User: How does a binder grip a patch of helices and loops where charged arginines sit among threonines and leucines? The target is the methylated-DNA--[protein]-cysteine S-methyltransferase of Porphyromonas, and the binder is a nanobody.

Target sequence: MPLFTLPFLGTIELEIAPNYSHLEAPHLELPSCSQDTLLSTLYSFDLHLEAPLSSDEREVLALLSSARPEFTAVEASLFRLSVWRAITTIPLGETASYRELAQTIGNPRALQAVGTAVGANPFVWVVPCHRVVRADGRLGNFALGSTLKASLLLWERRVLALR

Starting nanobody: QVQLQESGGGLVQPGGSLRLSCAASGSISSFIDVGWYRQDPGKGRELVALIFRNGGTEYAGSVKGRFTISRDNAKNTVYLEMSSLKPEDTAVYYCNALGYRGASGATDFWGQGTQVTVSS

Computed backbone of the complex, before any changes:
């Protein structure tokens, strides 16, 4: 099982396959976060920009950049596929709200159903559901826990700033 | 930059058929997927059909059995065969390709749209 050590995330296990992805991060380096954590507070953390990207960081970025998820390998409604497709277009280091996502897929009144679809994502990190946040500027929930969500967002902000 | 150009829209009677085409300026075999969306005035775009790189397809329930998405890699073109058309199918139809997932993430490309009008 490939292991990588990344700022904020600690040592992680990441496996990417065409029909799923798997992420474990048992030793997160951030203080505990909740769905109510403000993004503005989160983004005030030191990104450690004096240090360049490590070899582990570059390798994880390369794995994510080369991933080719096979959506046909997962039984999902067209609604879920439209949600996951829309999530995939959110750039690294950026976020979109659940409300913006609902508008993008042409169903602005379906916020609850969008949230359920975001949580059903079988391609964690590859389809970047952690980049979907609340419209009020708060972090929101995440299937693997809010502290991991925050850690992924911070790491991606670091990557964006250094490239 | 990839350019997408839709064609084949027009005015048709209920129960009629149309074939929409989406011609790409580059190779369509490099995309993650290509889809057809439609848009009613004042609303967002609704995904109605999707074709994946491996040839798998998915359809909205409202068009399943009436619409068929297909592609011709040699012509860099994706098609939407529309049959048994209803007034409810009246919309601007857009082609969308989801591509390149480099360090900047995935990027999608949109055509200009083609009007389909089903008048009763």
């Amino acid at each position: 099982m490939p292991l990588f050590t990344l700022p904020f995330l600690g040592t992680i296990e990441l496996e990417i396959a065409p029909n799923y992805s798997h992420l474990e991060a048992p030793h997160l380096e951030l203080p505990s976060c909740s769905q109510d954590t403000l993004l503005s507070t989160l983004y005030s953390f030191d990104l450690h920009l004096e240090a360049p990207l490590s070899s582990d960081e570059r390798e994880v970025l390369a794995l994510l950049s080369s991933a080719r998820p096979e959506f046909t390998a997962v039984e999902a409604s067209l609604f879920r596929l439209s949600v996951w497709r829309a999530i995939t277009t959110i750039p690294l280091g950026e976020t979109a709200s659940y409300r913006e996502l609902a508008q993008t897929i042409g169903n602005p009144r379906a916020l609850q159903a969008v949230g359920t679809a975001v949580g059903a994502n079988p391609f964690v990190w590859v389809v970047p559901c952690h980049r979907v946040v609340r419209a009020d500027g708060r972090l929101g929930n995440f299937a693997l826990g809010s502290t991991l969500k925050a850690s992924l967002l911070l790491w991606e902000r670091r990557v964006l700033a250094l490239r | 930059q990839v350019q997408l150009q839709e064609s084949g829209g027009g005015l048709v009677q209920p129960g009629g058929s149309l074939r929409l085409s989406c011609a790409a300026s580059g190779s369509i075999s490099s995309f993650i997927d290509v889809g057809w969306y439609r848009q009613d005035p004042g609303k967002g775009r609704e995904l109605v059909a999707l074709i994946f790189r491996n040839g798998g397809t998915e359809y909205a329930g409202s068009v399943k059995g009436r619409f068929t998405i297909s592609r011709d890699n040699a012509k860099n073109t994706v098609y939407l065969e529309m049959s048994s058309l209803k007034p409810e199918d009246t919309a601007v139809y857009y082609c969308n390709a989801l591509g390149y997932r480099g360090a900047s993430g995935a990027t999608d490309f949109w055509g200009q749209g083609t009007q389909v009008t089903v008048s009763s």

Expert: It must satisfy charged and polar groups while covering nonpolar surface. All structures and binding verdicts here are computed, with no experiment behind them. Numbering runs sequentially along each chain, not by an antibody scheme. Replacements are always in the binder, and each step is compared with the baseline, the best design so far.

User: The first step is p.Glu58Asp, p.Ala103Gly and p.Ala106Leu. In CDR2, Glu58 rests on target Leu81; in CDR3, Ala103 grazes target Ser65 and Leu92, and Ala106 meets target Thr88. Which way does affinity shift?

Expert: Downward, by prediction. No reliable binding pose emerges, so new contacts are unknown. Leucine may crowd Thr88, but none of the replacements is isolated.

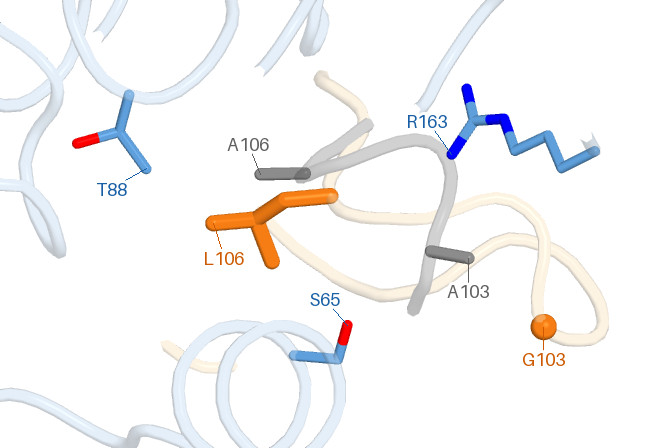
Binder p.Ala106Leu and p.Ala103Gly overlaid on the baseline pose near Ser65, Thr88 and Arg163, with old side chains gray, new ones orange and target residues blue. Each close-up shows one of several predicted models, with close polar atoms joined by dashes; the description keeps to bonds found in a majority of the models.

User: Next come p.Asp33Val, p.Phe52Leu and p.Gly56Tyr. CDR1's Asp33 forms a salt bridge with target Arg85, CDR2's Phe52 covers target Phe71, Thr72 and Leu81, and Gly56 brushes Thr72. Is binding tightened or loosened?

Expert: Loosened, by the look of the model, which finds no dependable pose. Valine cannot pair with arginine's charge and leucine lacks the flat ring; either could matter.

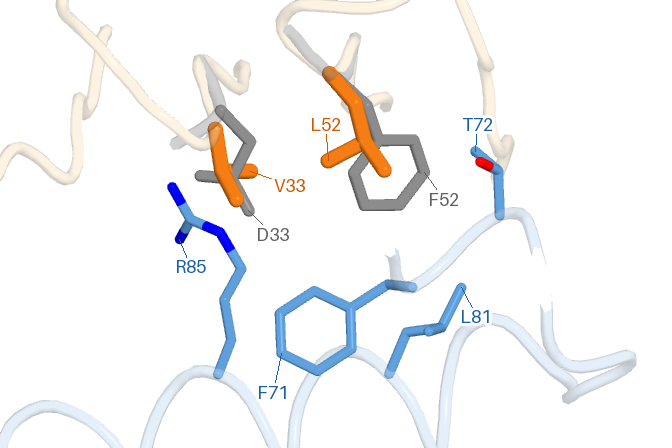
Binder p.Phe52Leu and p.Asp33Val overlaid near target Phe71, Thr72, Leu81 and Arg85.

User: Take p.Asp33Trp, p.Gly35Glu and p.Tyr59Phe. Asp33 pairs with target Arg85, nearby Gly35 just reaches it, and Tyr59 skims target Leu78. The effect on binding?

Expert: Negative, as predicted, with the placement uncertain. An acid at 35 apparently cannot make up for losing the one at 33, at least beside a bulky tryptophan.

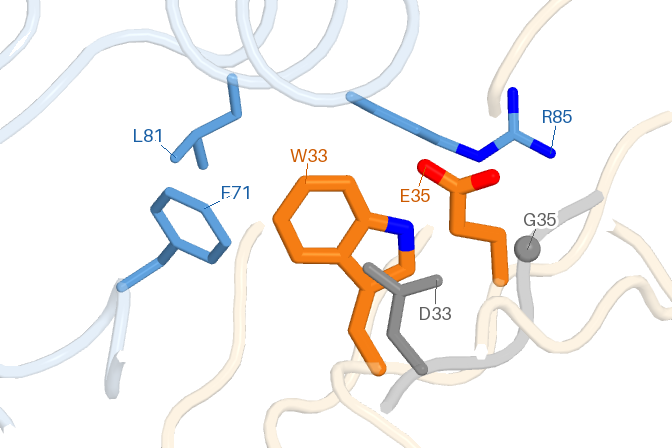
Binder p.Asp33Trp and p.Gly35Glu with target Phe71, Leu81 and Arg85.

User: CDR2's Leu50 and CDR3's Leu98 both lie against target Arg85, and Asn54 hydrogen-bonds to target Thr72. Briefly: p.Leu50Ile, p.Asn54Gln and p.Leu98Ile, and binding?

Expert: They are predicted to impair it, leaving no settled pose. Isoleucine branches closer to the backbone than leucine, which may spoil the fit around the arginine.

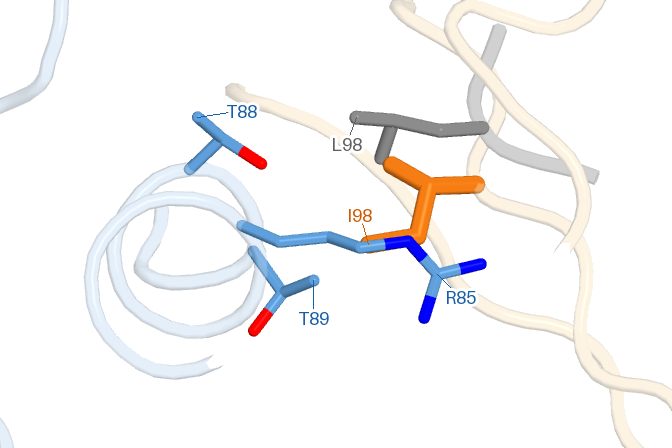
Binder p.Leu98Ile with target Arg85, Thr88 and Thr89.

User: Gly35 and Gly56 lightly touch target Arg85 and Thr72 respectively, and CDR2's Arg53 sits near the like charge of target Arg68. With p.Gly35Gln, p.Arg53Leu and p.Gly56Met, do we lose affinity?

Expert: Yes, predicted affinity falls, and the pose is unresolved. Removing a repulsion should help, so the cost may lie in filling the space both glycines leave open.

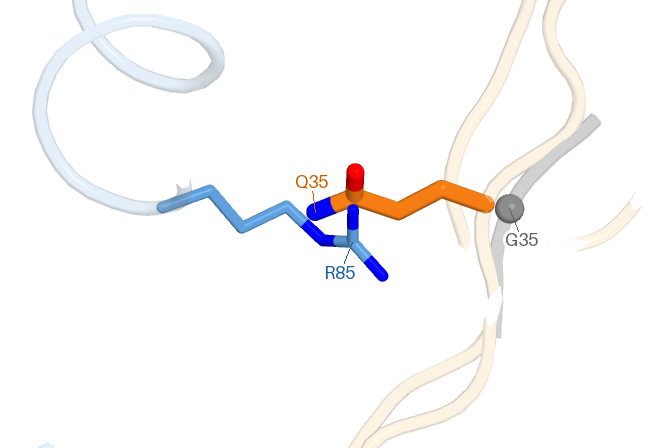
Binder p.Gly35Gln overlaid near target Arg85.

User: In CDR3, Ala97 grazes target Arg85, Leu98 presses on it, and Ala106 meets target Thr88. Predict the direction for p.Ala97Lys, p.Leu98Gln and p.Ala106Thr.

Expert: Downward; affinity likely drops, and no trustworthy complex forms. Lysine adds positive charge near the arginine while glutamine removes nonpolar cover, both plausible costs.

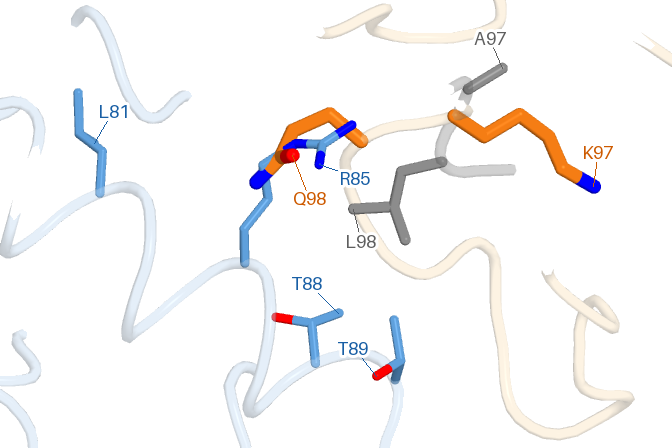
Binder p.Leu98Gln and p.Ala97Lys overlaid near target Arg85, Thr88 and Thr89.

User: Gly35, Leu50 and Leu98 all border target Arg85. Do p.Gly35Pro, p.Leu50Ile and p.Leu98Ile tighten or loosen binding?

Expert: They loosen it in the prediction, with no clear docking. The isoleucine pair recurs from an earlier setback, though proline could also disturb the strand by removing a backbone hydrogen-bond donor.

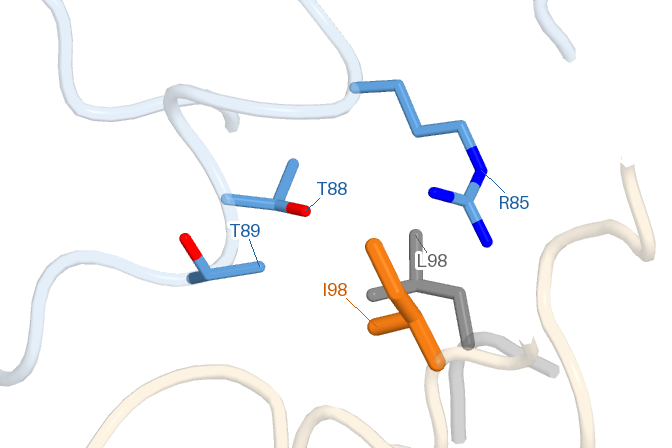
Binder p.Leu98Ile beside target Arg85, Thr88 and Thr89.

User: The same residues around target Arg85 now get p.Gly35Leu, p.Leu50Gln and p.Leu98Val. In a word?

Expert: Negative, computationally, and the pose is doubtful. Adding bulk at 35, polarity at 50 and a shorter chain at 98 probably distorts the arginine's niche.

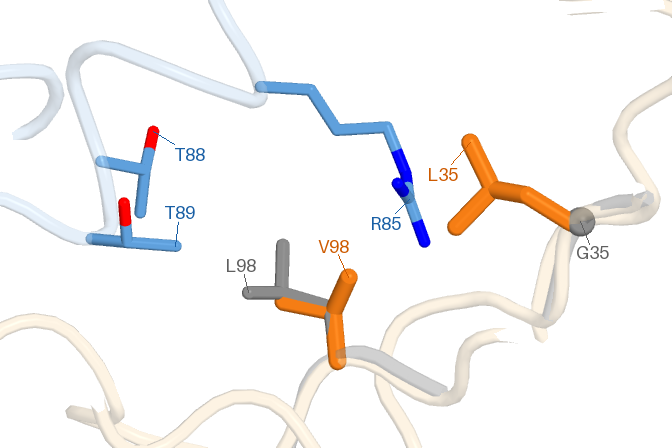
Binder p.Leu98Val and p.Gly35Leu overlaid near target Arg85, Thr88 and Thr89.

User: Leu50 flanks target Arg85, Phe52 covers target Phe71, Thr72 and Leu81, and Asn54 bonds to Thr72. Briefly: p.Leu50Lys, p.Phe52Leu and p.Asn54Val?

Expert: Modelled binding is impaired, without a credible pose. Lysine beside arginine is an obvious suspect, but the ring and the hydrogen-bonding amide disappear too.

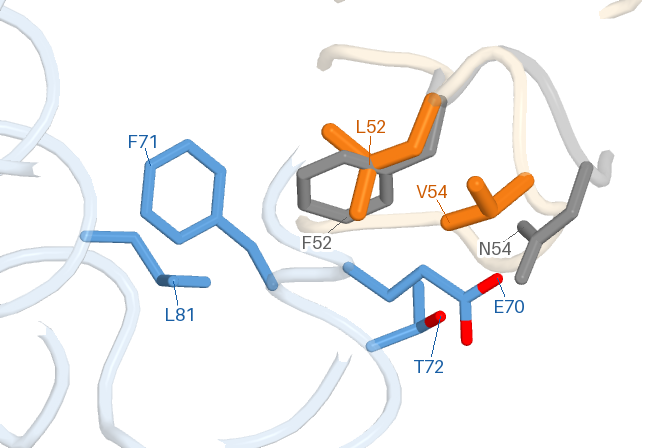
Binder p.Phe52Leu and p.Asn54Val overlaid near target Glu70, Phe71, Thr72 and Leu81.

User: If we make p.Leu50Tyr, p.Tyr59Leu and p.Leu98Arg, changing both leucines on target Arg85 and the tyrosine skimming target Leu78, do we lose affinity?

Expert: Yes, it is expected to fall, and the binder has no definite placement. The new arginine may repel the target's, and tyrosine may be too large at 50.

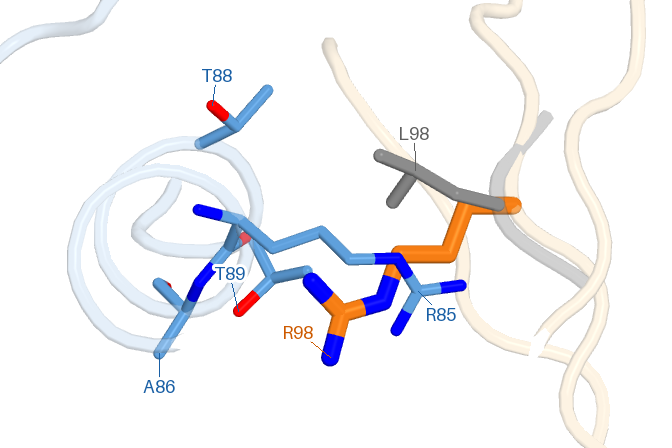
Binder p.Leu98Arg overlaid near target Arg85, Ala86, Thr88 and Thr89.

User: Now p.Val34Ile, p.Tyr59Leu and p.Ala103Asp. Val34 has no lasting target contact, Tyr59 skims target Leu78, and Ala103 grazes target Ser65 and Leu92. Which direction?

Expert: Neither; predicted affinity is about unchanged, so the starting design remains the baseline. Ile34 and Leu59 behave like their predecessors, while Asp103 gains a salt bridge to target Arg163. Water may compete for that pair, leaving little net gain. Leu59 being tolerated here points to positions 50 and 98 in the preceding step.

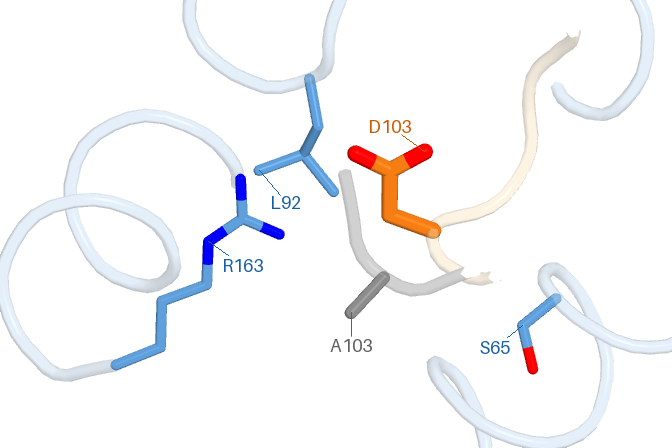
Binder p.Ala103Asp with target Ser65, Leu92 and Arg163.

User: In CDR3, Asn96 hydrogen-bonds to target Arg85, Leu98 leans on it, and Arg101 makes no consistent contact. With p.Asn96Phe, p.Leu98Ile and p.Arg101Tyr, tighter or looser?

Expert: Looser, the model suggests, with no convincing pose. Phenylalanine cannot supply the amide's hydrogen bond, though Ile98 may share the blame.

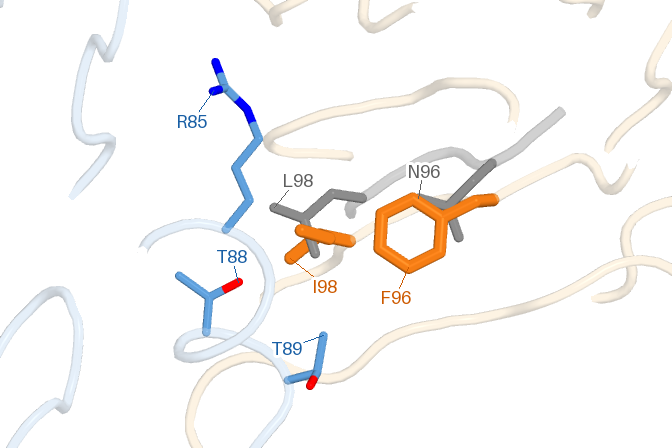
Binder p.Leu98Ile and p.Asn96Phe with target Arg85, Thr88 and Thr89.

User: Leu50 flanks target Arg85; in CDR3, Gly102 brushes target Ser65 and Asp108 rests on target Thr89. A verdict on p.Leu50Val, p.Gly102Ala and p.Asp108Glu?

Expert: Negative, by prediction, and the docking is unreliable. Valine may fall short of the arginine, but the other replacements cannot be cleared.

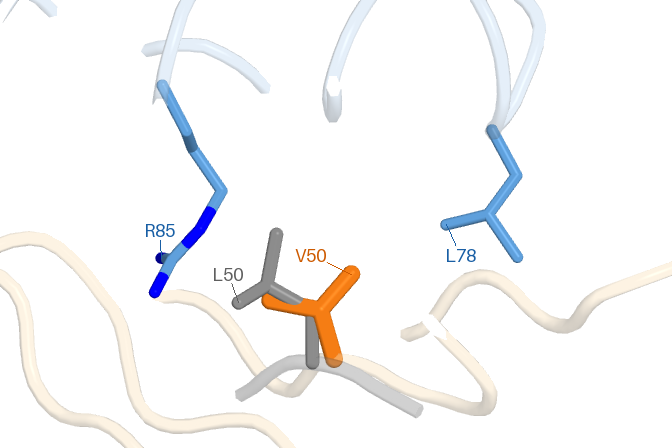
Binder p.Leu50Val with target Leu78 and Arg85.

User: Glu58 rests on target Leu81, CDR3's Tyr100 has no regular contact, and Asp108 sits on target Thr89. Briefly: p.Glu58Asp, p.Tyr100Phe and p.Asp108Leu?

Expert: They greatly improve predicted binding, and all are carried into a new baseline. Asp58 lies against target Leu78, Phe100 against target Arg68, and Leu108 across target Ala86 and Thr89. Framework Arg45 also gains contact with target Gly106, including a hydrogen bond between backbones. Leucine probably suits those methyl groups better than a charge does, and a ring can cover arginine's long side chain, but the credit is shared.

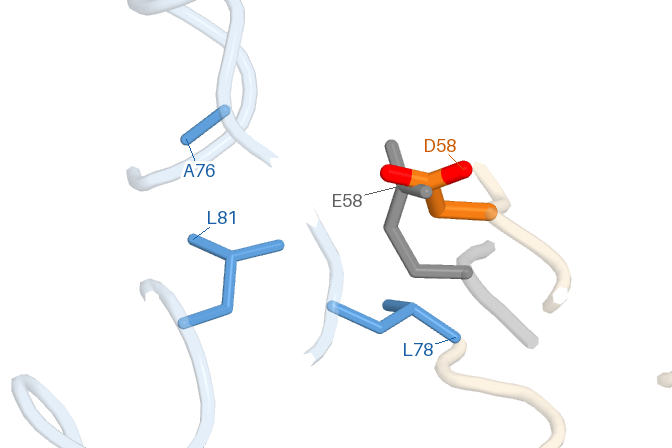
Binder p.Glu58Asp with target Ala76, Leu78 and Leu81.

User: Asn54 bonds to target Thr72, CDR3's Ser104 grazes target Arg163, and Ala106 meets target Thr88. With p.Asn54Ser, p.Ser104Arg and p.Ala106Ser, do we lose affinity?

Expert: Yes, computed affinity falls. Ser54 only brushes Thr72, Arg104 skims target Pro91, and binder Leu50 loses target Leu78. Ser106 stays on Thr88 and adds a backbone-to-backbone hydrogen bond, which apparently does not offset the weaker CDR2 contacts or the added positive charge.

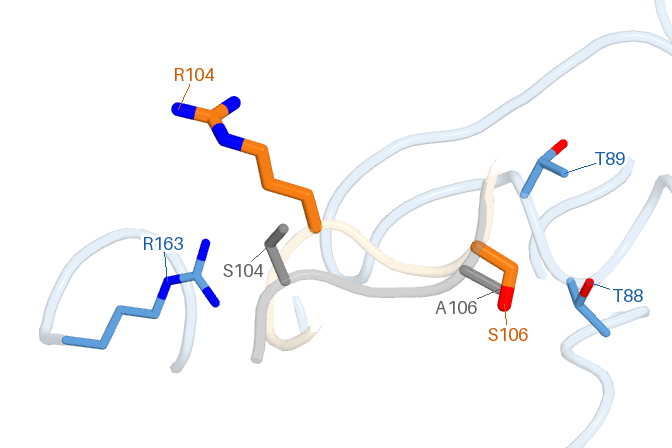
Binder p.Ala106Ser and p.Ser104Arg with target Thr88, Thr89 and Arg163.

User: Phe100 covers target Arg68, Ser104 grazes target Arg163, and Leu108 spans target Ala86 and Thr89. Predict the direction for p.Phe100Tyr, p.Ser104Gly and p.Leu108Asp.

Expert: Steeply downward; affinity likely drops a long way, and no firm pose remains. This undoes two earlier replacements while keeping Asp58, suggesting that Phe100, Leu108 or both drove the gain, though Gly104 clouds the comparison.

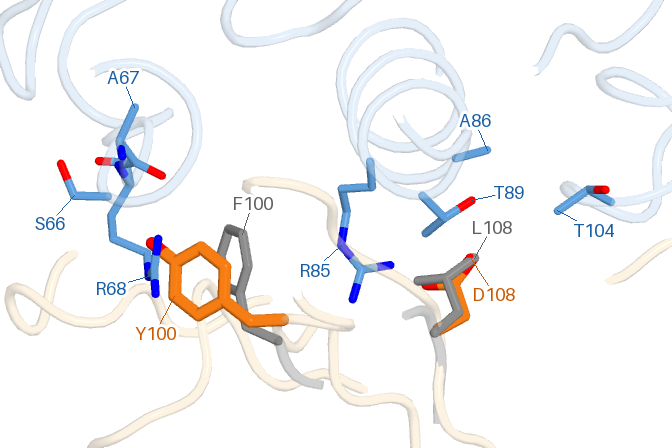
Binder p.Leu108Asp and p.Phe100Tyr overlaid near target Arg68, Arg85, Ala86 and Thr89.

User: Asp33 pairs with target Arg85, Phe52 covers target Phe71 and Thr72, and Asn54 bonds to Thr72. Do p.Asp33Gly, p.Phe52Ser and p.Asn54Tyr tighten or loosen binding?

Expert: They loosen it greatly in the model, which cannot place the binder with confidence. Losing the salt bridge and the ring together probably removes too much support.

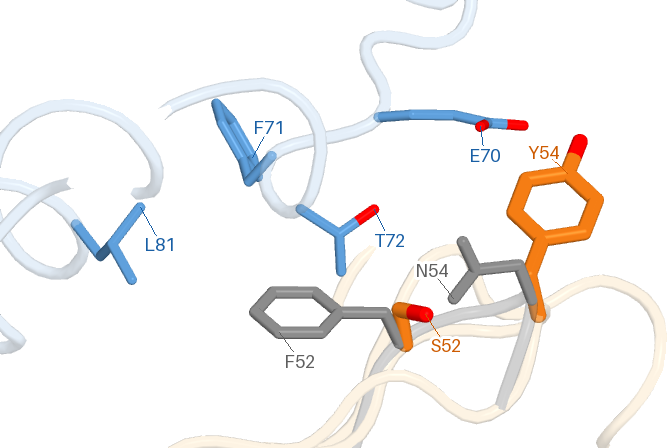
Binder p.Asn54Tyr and p.Phe52Ser overlaid near target Glu70, Phe71, Thr72 and Leu81.

User: Arg53 faces the like charge of target Arg68, Asn54 bonds to target Thr72, and Ala106 meets target Thr88. What do p.Arg53Tyr, p.Asn54Arg and p.Ala106Pro do?

Expert: Positive, and strongly so in the prediction; all are kept. Tyr53 lies against Arg68, as binder Ile32 now does, and Pro106 holds the contact with Thr88. Arg54 has no persistent partner, so the old hydrogen bond is dispensable here. Binder Leu50 trades target Leu78 and Leu81 for Thr72, and binder Phe52 trades target Phe71 for Glu70. Exchanging repulsion for aromatic contact plausibly helps, and proline may stiffen CDR3, but neither is isolated.

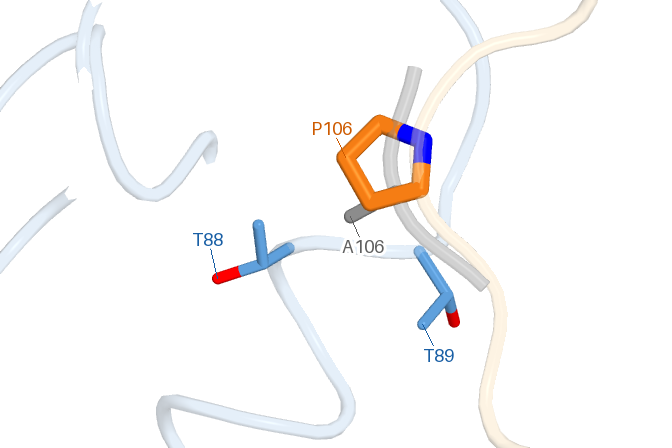
Binder p.Ala106Pro with target Thr88 and Thr89.

User: Which design comes out best overall?

Expert: This one, combining p.Arg53Tyr, p.Asn54Arg, p.Glu58Asp, p.Tyr100Phe, p.Ala106Pro and p.Asp108Leu. Its interface is confidently modelled, and its predicted binding is far better than the start's.

Final nanobody: QVQLQESGGGLVQPGGSLRLSCAASGSISSFIDVGWYRQDPGKGRELVALIFYRGGTDYAGSVKGRFTISRDNAKNTVYLEMSSLKPEDTAVYYCNALGFRGASGPTLFWGQGTQVTVSS

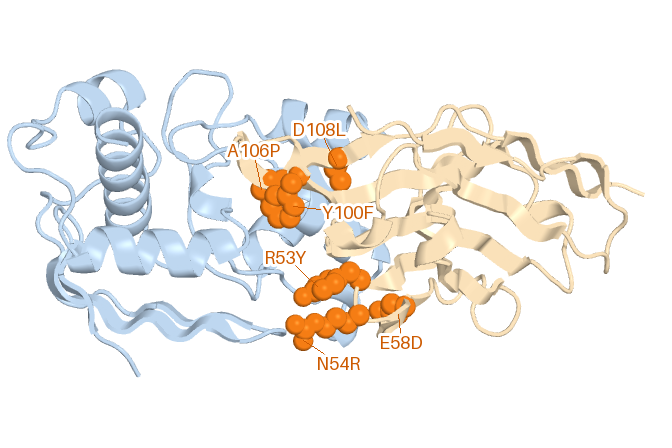
The final complex, with the target pale blue, the binder pale orange and side chains that differ from the start as orange spheres.

User: So what does this target want from a binder?

Expert: The predictions favor a close-fitting niche for target Arg85: an acid at binder position 33, hydrogen bonds from Tyr37 and Asn96, leucines at 50 and 98, and glycine at 35. Every variant altering any of 33, 35, 50, 96 or 98 fares worse, though always with several replacements at once.

Around that center, they favor rings at binder 53 and 100 against target Arg68, phenylalanine at 52 over target Glu70 and Thr72, leucine at 108 on target Ala86 and Thr89, and compact, nonpolar proline at 106 on target Thr88. The framework contributes too, with Leu47 on target Leu78 and Ser82, and Arg45's backbone bonded to target Gly106.

They argue against positive charge facing target Arg68 or Arg85, an acid at binder 108, and crowding or reshaping the Arg85 niche, even by exchanging leucine for isoleucine.